Mutations in a minibinder designed against a VOC domain-containing protein

The target is a VOC domain-containing protein from Gammaproteobacteria.

Target sequence: MKLAAIRIPCQNLKDAQAFYVDKLGLNPAFGSPSEGFVGMQLQNVQLILEPQEQGEFECGRYLGFSLAVEDINTFYSEACARGVLFSNKPEKQSWGGIMTHMYDNSGNIFSVIEV

Starting binder sequence: QSKEEQIAELRQQYQSEIFQIRSDFGDQVNALQEMAEAGDQDEAKRLAAEALKEFNQRQAEARQRYMQQVAEVLAQ

All structures and effects described here come from a structure prediction model, and no binding was measured.

The first variant, V29W with Q33N, is far less likely to bind than the starting design, by the model. In the binder's first helix, V29 originally rests against target Y103 and G107, while Q33 contacts target F19 and L85 and hydrogen-bonds to the backbone of Y103 and D104. The variant cannot be placed reliably. Tryptophan may be too bulky, or asparagine too short and polar.

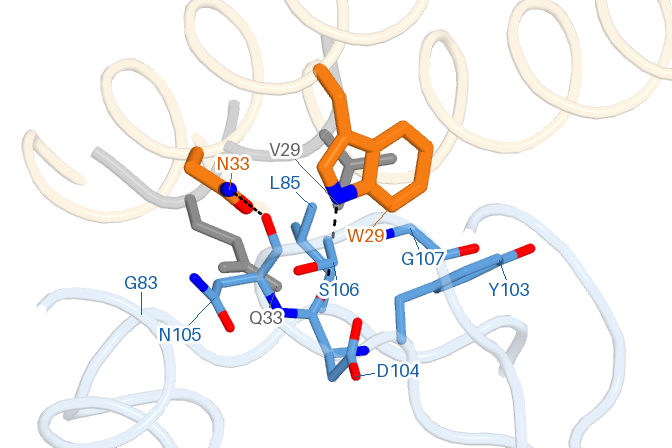
V29W and Q33N near target L85, Y103, D104 and G107, with old side chains in gray, new ones in orange and target residues in blue. Only one of the repeated predictions is pictured each time, with dashes for its possible hydrogen bonds; a bond that most other predictions lack is treated as absent in the text.

D27S with Q33E lowers the predicted likelihood of binding. Binder S27 gains a backbone-mediated hydrogen bond to target Q11. E33 bonds to the backbone of target L85 but loses F19, Y103 and D104, so a charge may fit poorly in this partly nonpolar site. The starting design remains the current lead.

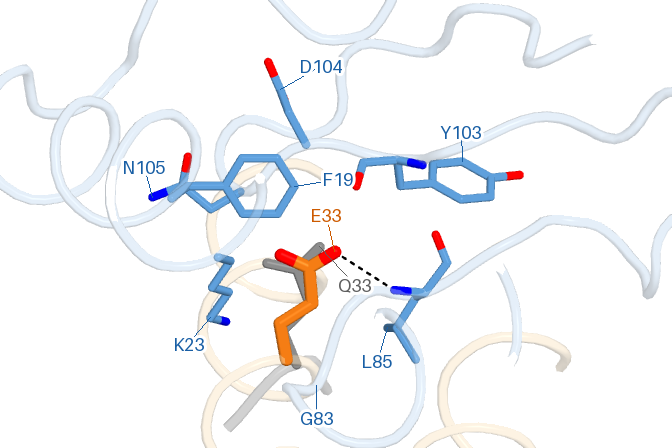
Q33E among target F19, L85, Y103 and D104.

With G26S and L32Y, the model rates binding less likely and finds no dependable arrangement. Binder G26 originally grazes target Q11 and the stretch from N105 to G107, and L32 skims target L85. Both replacements add bulk, and either could crowd the target.

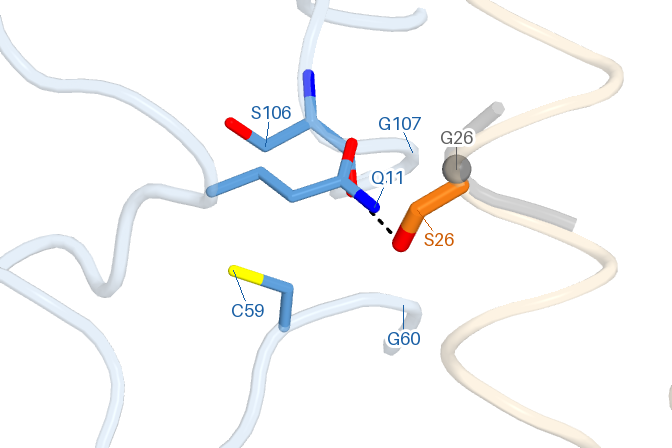
G26S beside target Q11, S106 and G107.

R11K with S23N is more likely to bind, by the model. Binder position 11 has no lasting contact either way. N23 keeps serine's backbone-mediated hydrogen bond to target Q11 and adds bonds to Q11 and Q52, plausibly because its amide reaches further and can both donate and accept. Binder D27 also gains a bond to Q11, and Q33 meets target G83. This variant becomes the current lead.

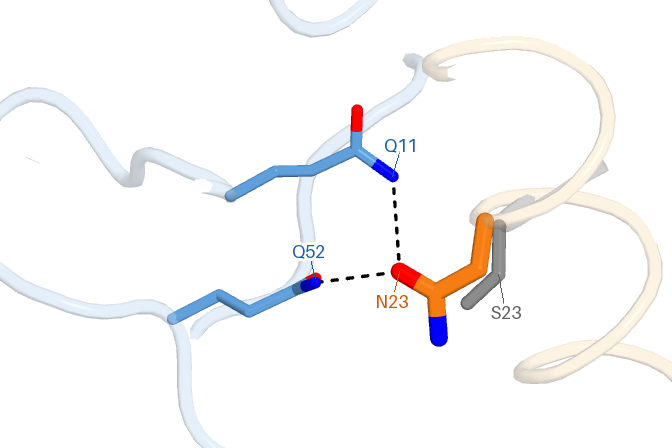
S23N with target Q11 and Q52.

G26A and D27P make predicted binding far less likely, and the complex is too uncertain to interpret. Proline cannot reproduce binder D27's side-chain bond to target Q11 and tends to distort helices, while alanine adds a methyl group close to the target loop around S106.

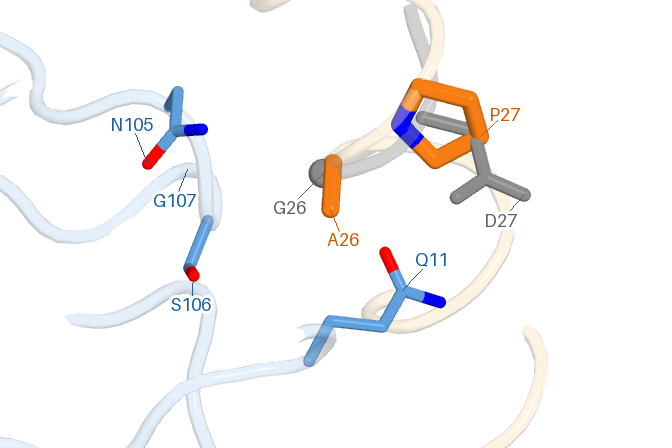
G26A and D27P near target Q11, N105, S106 and G107.

For F19R with G26A, the modelled likelihood of binding falls steeply, with no trustworthy placement. In the current lead, binder F19 lies against target Q52, Q54 and E58. Flexible arginine may substitute poorly for that flat ring, though G26A could also explain the loss.

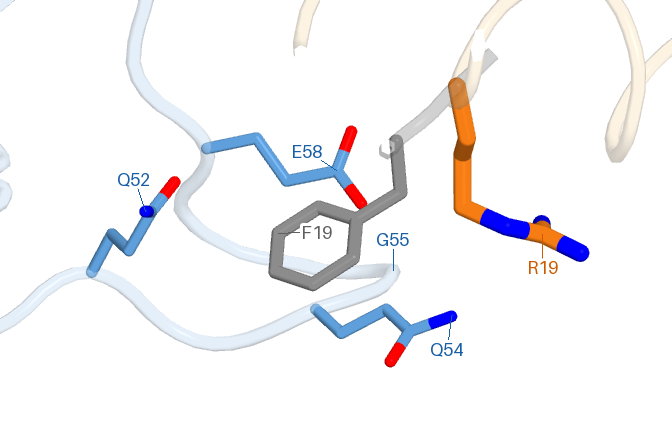
F19R beside target Q52, Q54 and E58.

The variant carrying R22K and E37D is less likely to bind, by the model. Both salt bridges survive, from binder position 22 to target E58 and from position 37 to target K23. K22 no longer sits near the like-charged target R61, but the shorter D37 loses contact with target R82. Retaining the charges appears insufficient, so side-chain reach and shape may matter too.

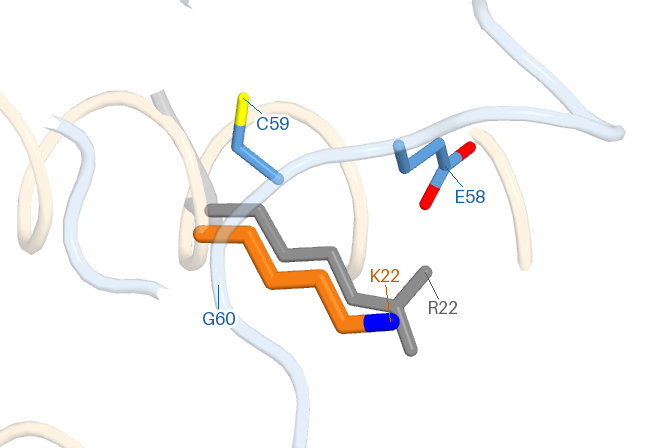
R22K with target E58, C59 and G60.

Combining F25Y with E37D leaves binding far less likely in the model, which cannot settle on a complex. Binder F25 normally lies against target Y103 and G107, where an added hydroxyl might find neither room nor a partner. E37D accompanied a smaller loss in the preceding variant, which casts some suspicion on F25Y.

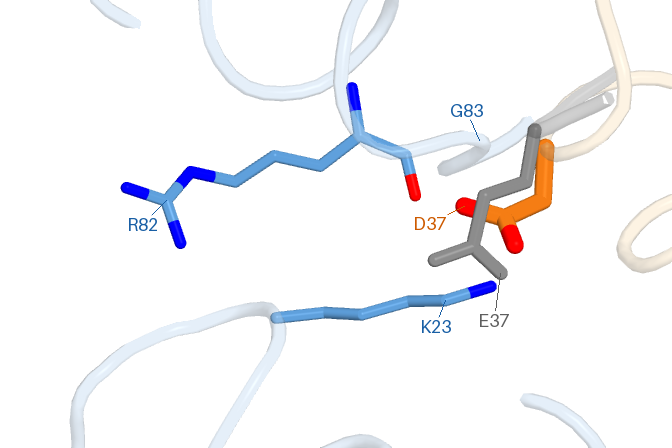
E37D near target K23, R82 and G83.

R22H with K45Y reduces the computed likelihood of binding. Binder H22 touches target E58 and C59 and bonds to the C59 backbone, but the salt bridge to E58 is gone. In the second helix, Y45 only brushes target Y76 and C80, as lysine did, along with F86. Binder F25 gains target G60, while binder F19 loses E58 and Q33 loses G83. The weakened hold on E58 is one possible cause.

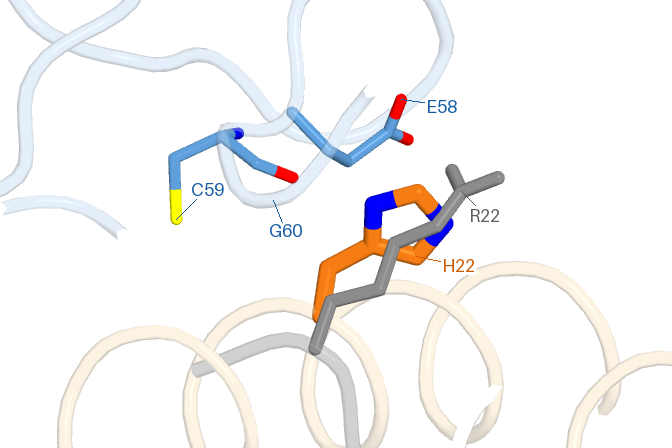
R22H with target E58, C59 and G60.

F19M with A36L is, by the model, far less likely to bind, and yields no reliable complex. Methionine removes the binder's ring from target Q52, Q54 and E58. Leucine may overfill the space where the small binder A36 meets target G83.

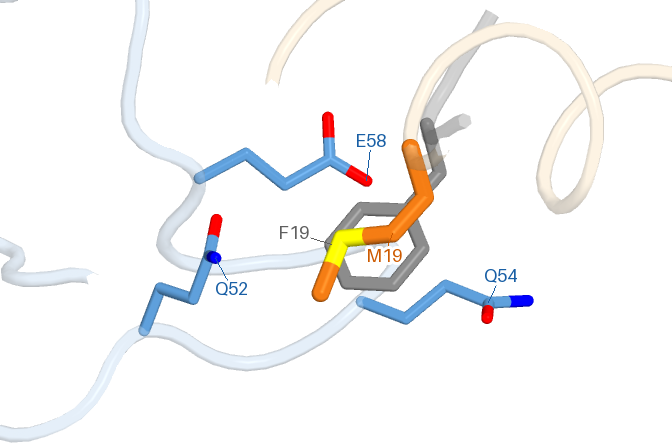
F19M near target Q52, Q54 and E58.

With F19Y and N23G, predicted binding becomes less likely. Binder Y19 keeps phenylalanine's contacts with target Q52, Q54 and E58. G23 retains the backbone bond to target Q11 but loses the amide's bonds to Q11 and Q52, and binder Q33 leaves target G83. The missing amide, together with glycine's low helix propensity, is the more plausible explanation.

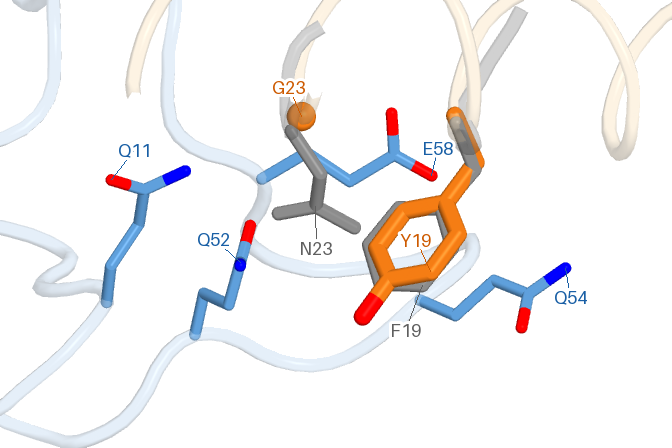
F19Y and N23G with target Q11, Q52, Q54 and E58.

The model finds G26A with A48G far less likely to bind. Binder A26 now presses against target S106, while G48 gives up alanine's faint contact with target L85 and may loosen the second helix. Every variant that enlarges G26 has lost ground, suggesting a tight space, although each carries another mutation.

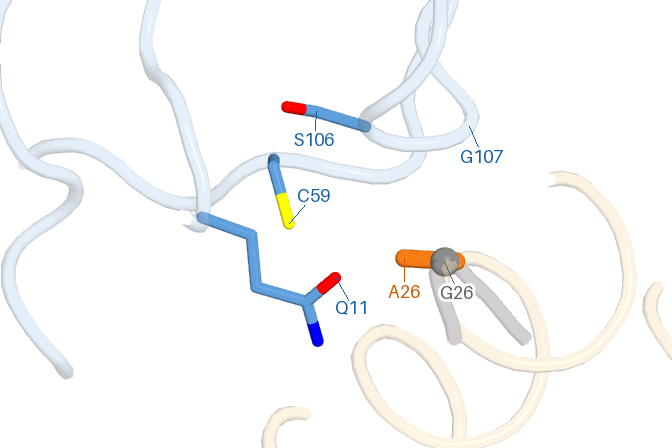
G26A beside target Q11, C59, S106 and G107.

F25L paired with Q41V is less likely to bind, by the model. Binder L25 contacts target G60 instead of Y103 and G107, and V41 loses glutamine's hydrogen bond to the backbone of target C80. Elsewhere, binder K45 gains a bond to target Y76, R22 no longer sits close to target R61, and Q33 loses G83. The lost ring contacts and C80 bond probably outweigh any gains.

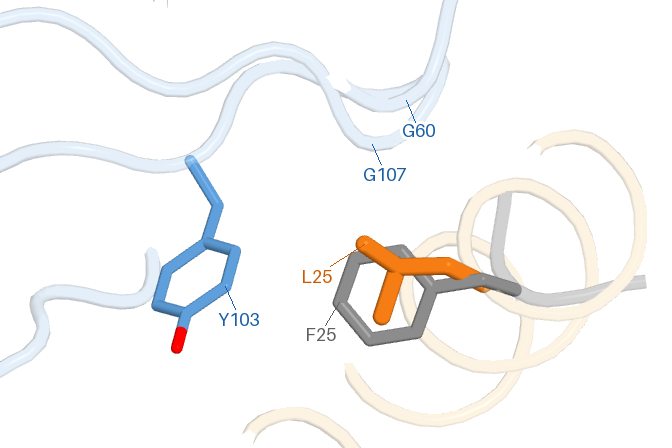
F25L near target G60, Y103 and G107.

F19E and D27L sharply reduce the predicted likelihood of binding, and the binder's position becomes uncertain. Glutamate would replace the binder's ring with a negative charge near target E58, and leucine cannot make D27's side-chain bond to target Q11. Either could be responsible.

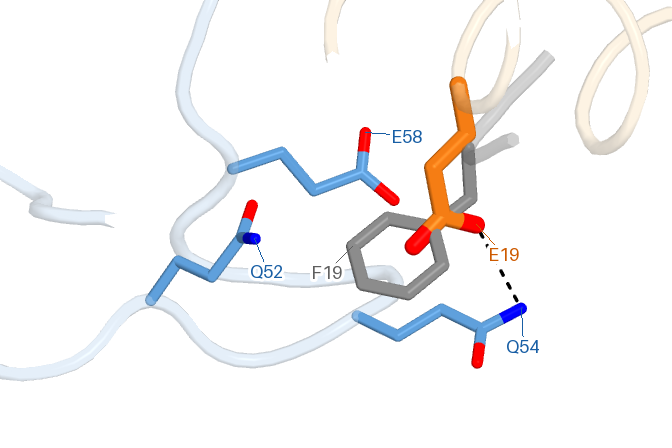
F19E near target Q52, Q54 and E58.

Q15D with K45M is far more likely to bind, by the model. Binder D15 only grazes target Q54, where glutamine had no lasting contact. M45 settles against target F86 and N88, whereas lysine merely skimmed Y76 and C80. Binder A48 gains contact with target Y103, and Q41 and R22 fit more closely against C80 and E58, respectively, although Q33 loses G83. A flexible nonpolar side chain may seat the second helix better, but neither mutation is tested alone. This variant becomes the current lead.

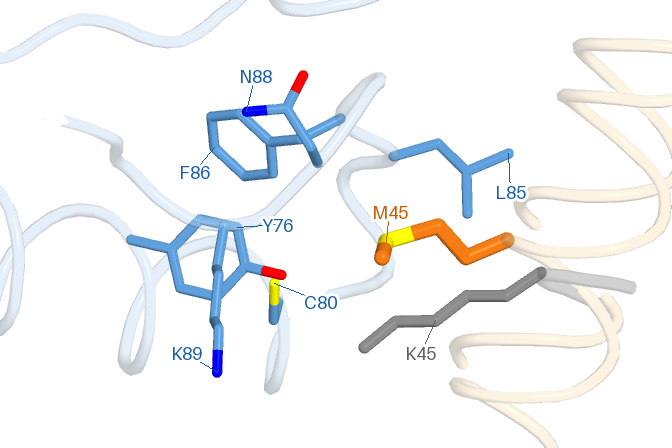
K45M among target Y76, C80, L85, F86 and N88.

M35Q with D42E leaves the modelled likelihood of binding about the same. Neither binder position holds a contact with the target before or after. Binder R22 gains bonds to the backbone of target C59 and G60 without evident benefit, and the current lead is kept.

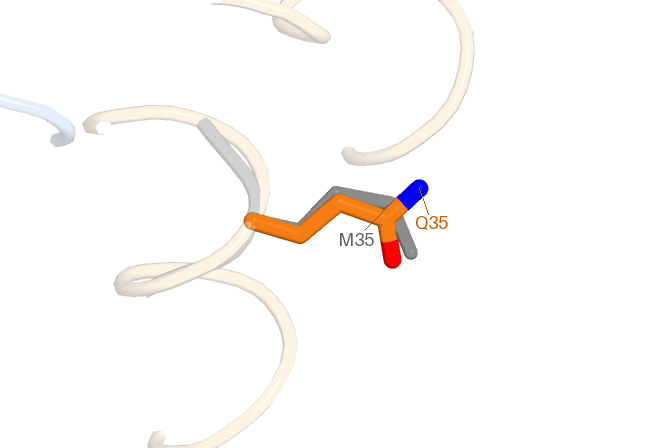
M35Q, with no target residue close enough to be drawn.

After E4A and N30K, binding is about as likely as before in the model. Binder position 4 stays clear of the target. K30 trades a faint contact with target N105 for a salt bridge to target D15, which may add little if it is exposed to water. The mutations are not retained.

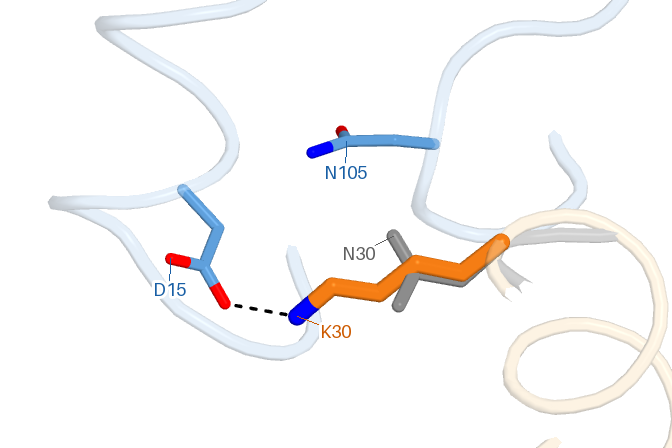
N30K with target D15 and N105.

F19Y with Q33L leaves the predicted likelihood of binding essentially unchanged. Binder Y19 again preserves the ring contacts. L33 keeps target F19, L85 and N105 but loses the bonds to the Y103 and D104 backbone, so nonpolar contact may suffice here. Binder R22 gains bonds to the backbone of target C59 and G60 and is no longer close to R61, while Q41 shifts its bond from target C80 to V84. The current lead stands.

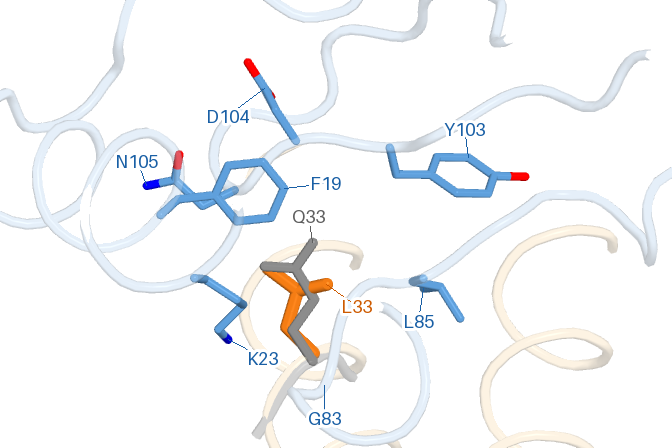
Q33L among target F19, L85, Y103, D104 and N105.

The best design carries R11K, Q15D, S23N and K45M. By the model, it is far more likely to bind than the starting design, and its interface is predicted with confidence.

Final binder sequence: QSKEEQIAELKQQYDSEIFQIRNDFGDQVNALQEMAEAGDQDEAMRLAAEALKEFNQRQAEARQRYMQQVAEVLAQ

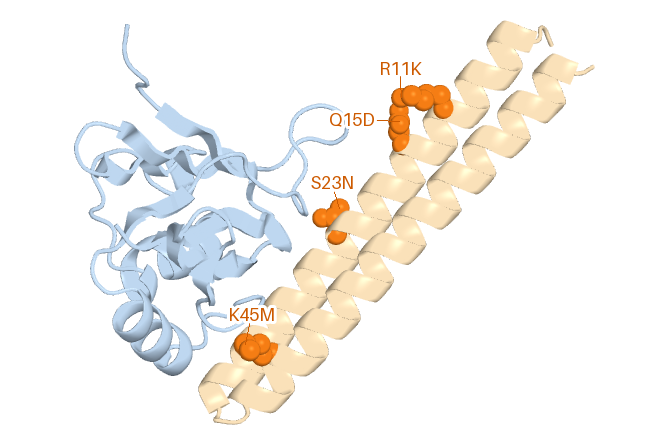
The final complex, with the target in pale blue, the binder in pale orange and side chains that differ from the start as orange spheres.

Because the mutations come in pairs, preferences at single positions are inferences. On the binder's first helix, the predictions favor an aromatic ring at 19 against target Q52, Q54 and E58, with phenylalanine at 25 and valine at 29 against target Y103 and G107. They favor arginine at 22 for target E58, glutamate at 37 for target K23, and asparagine at 23 and aspartate at 27 for hydrogen bonds around target Q11. Position 33 accepts glutamine or leucine against target F19 and L85, while 26 and 36 appear best kept as glycine and alanine.

On the second helix, the favored residues are methionine at 45 against target F86 and N88, introduced together with aspartate at 15 on the first helix, glutamine at 41 by target C80, and alanine at 48 by target Y103. Binder L52 and F55 complete the interface at target I109 and G60. The predictions argue against added bulk at 26, 29 or 36, loss of the ring at 19 or 25, a hydroxyl at 25, a negative charge at 33, and proline or glycine substitutions within the contacting helices.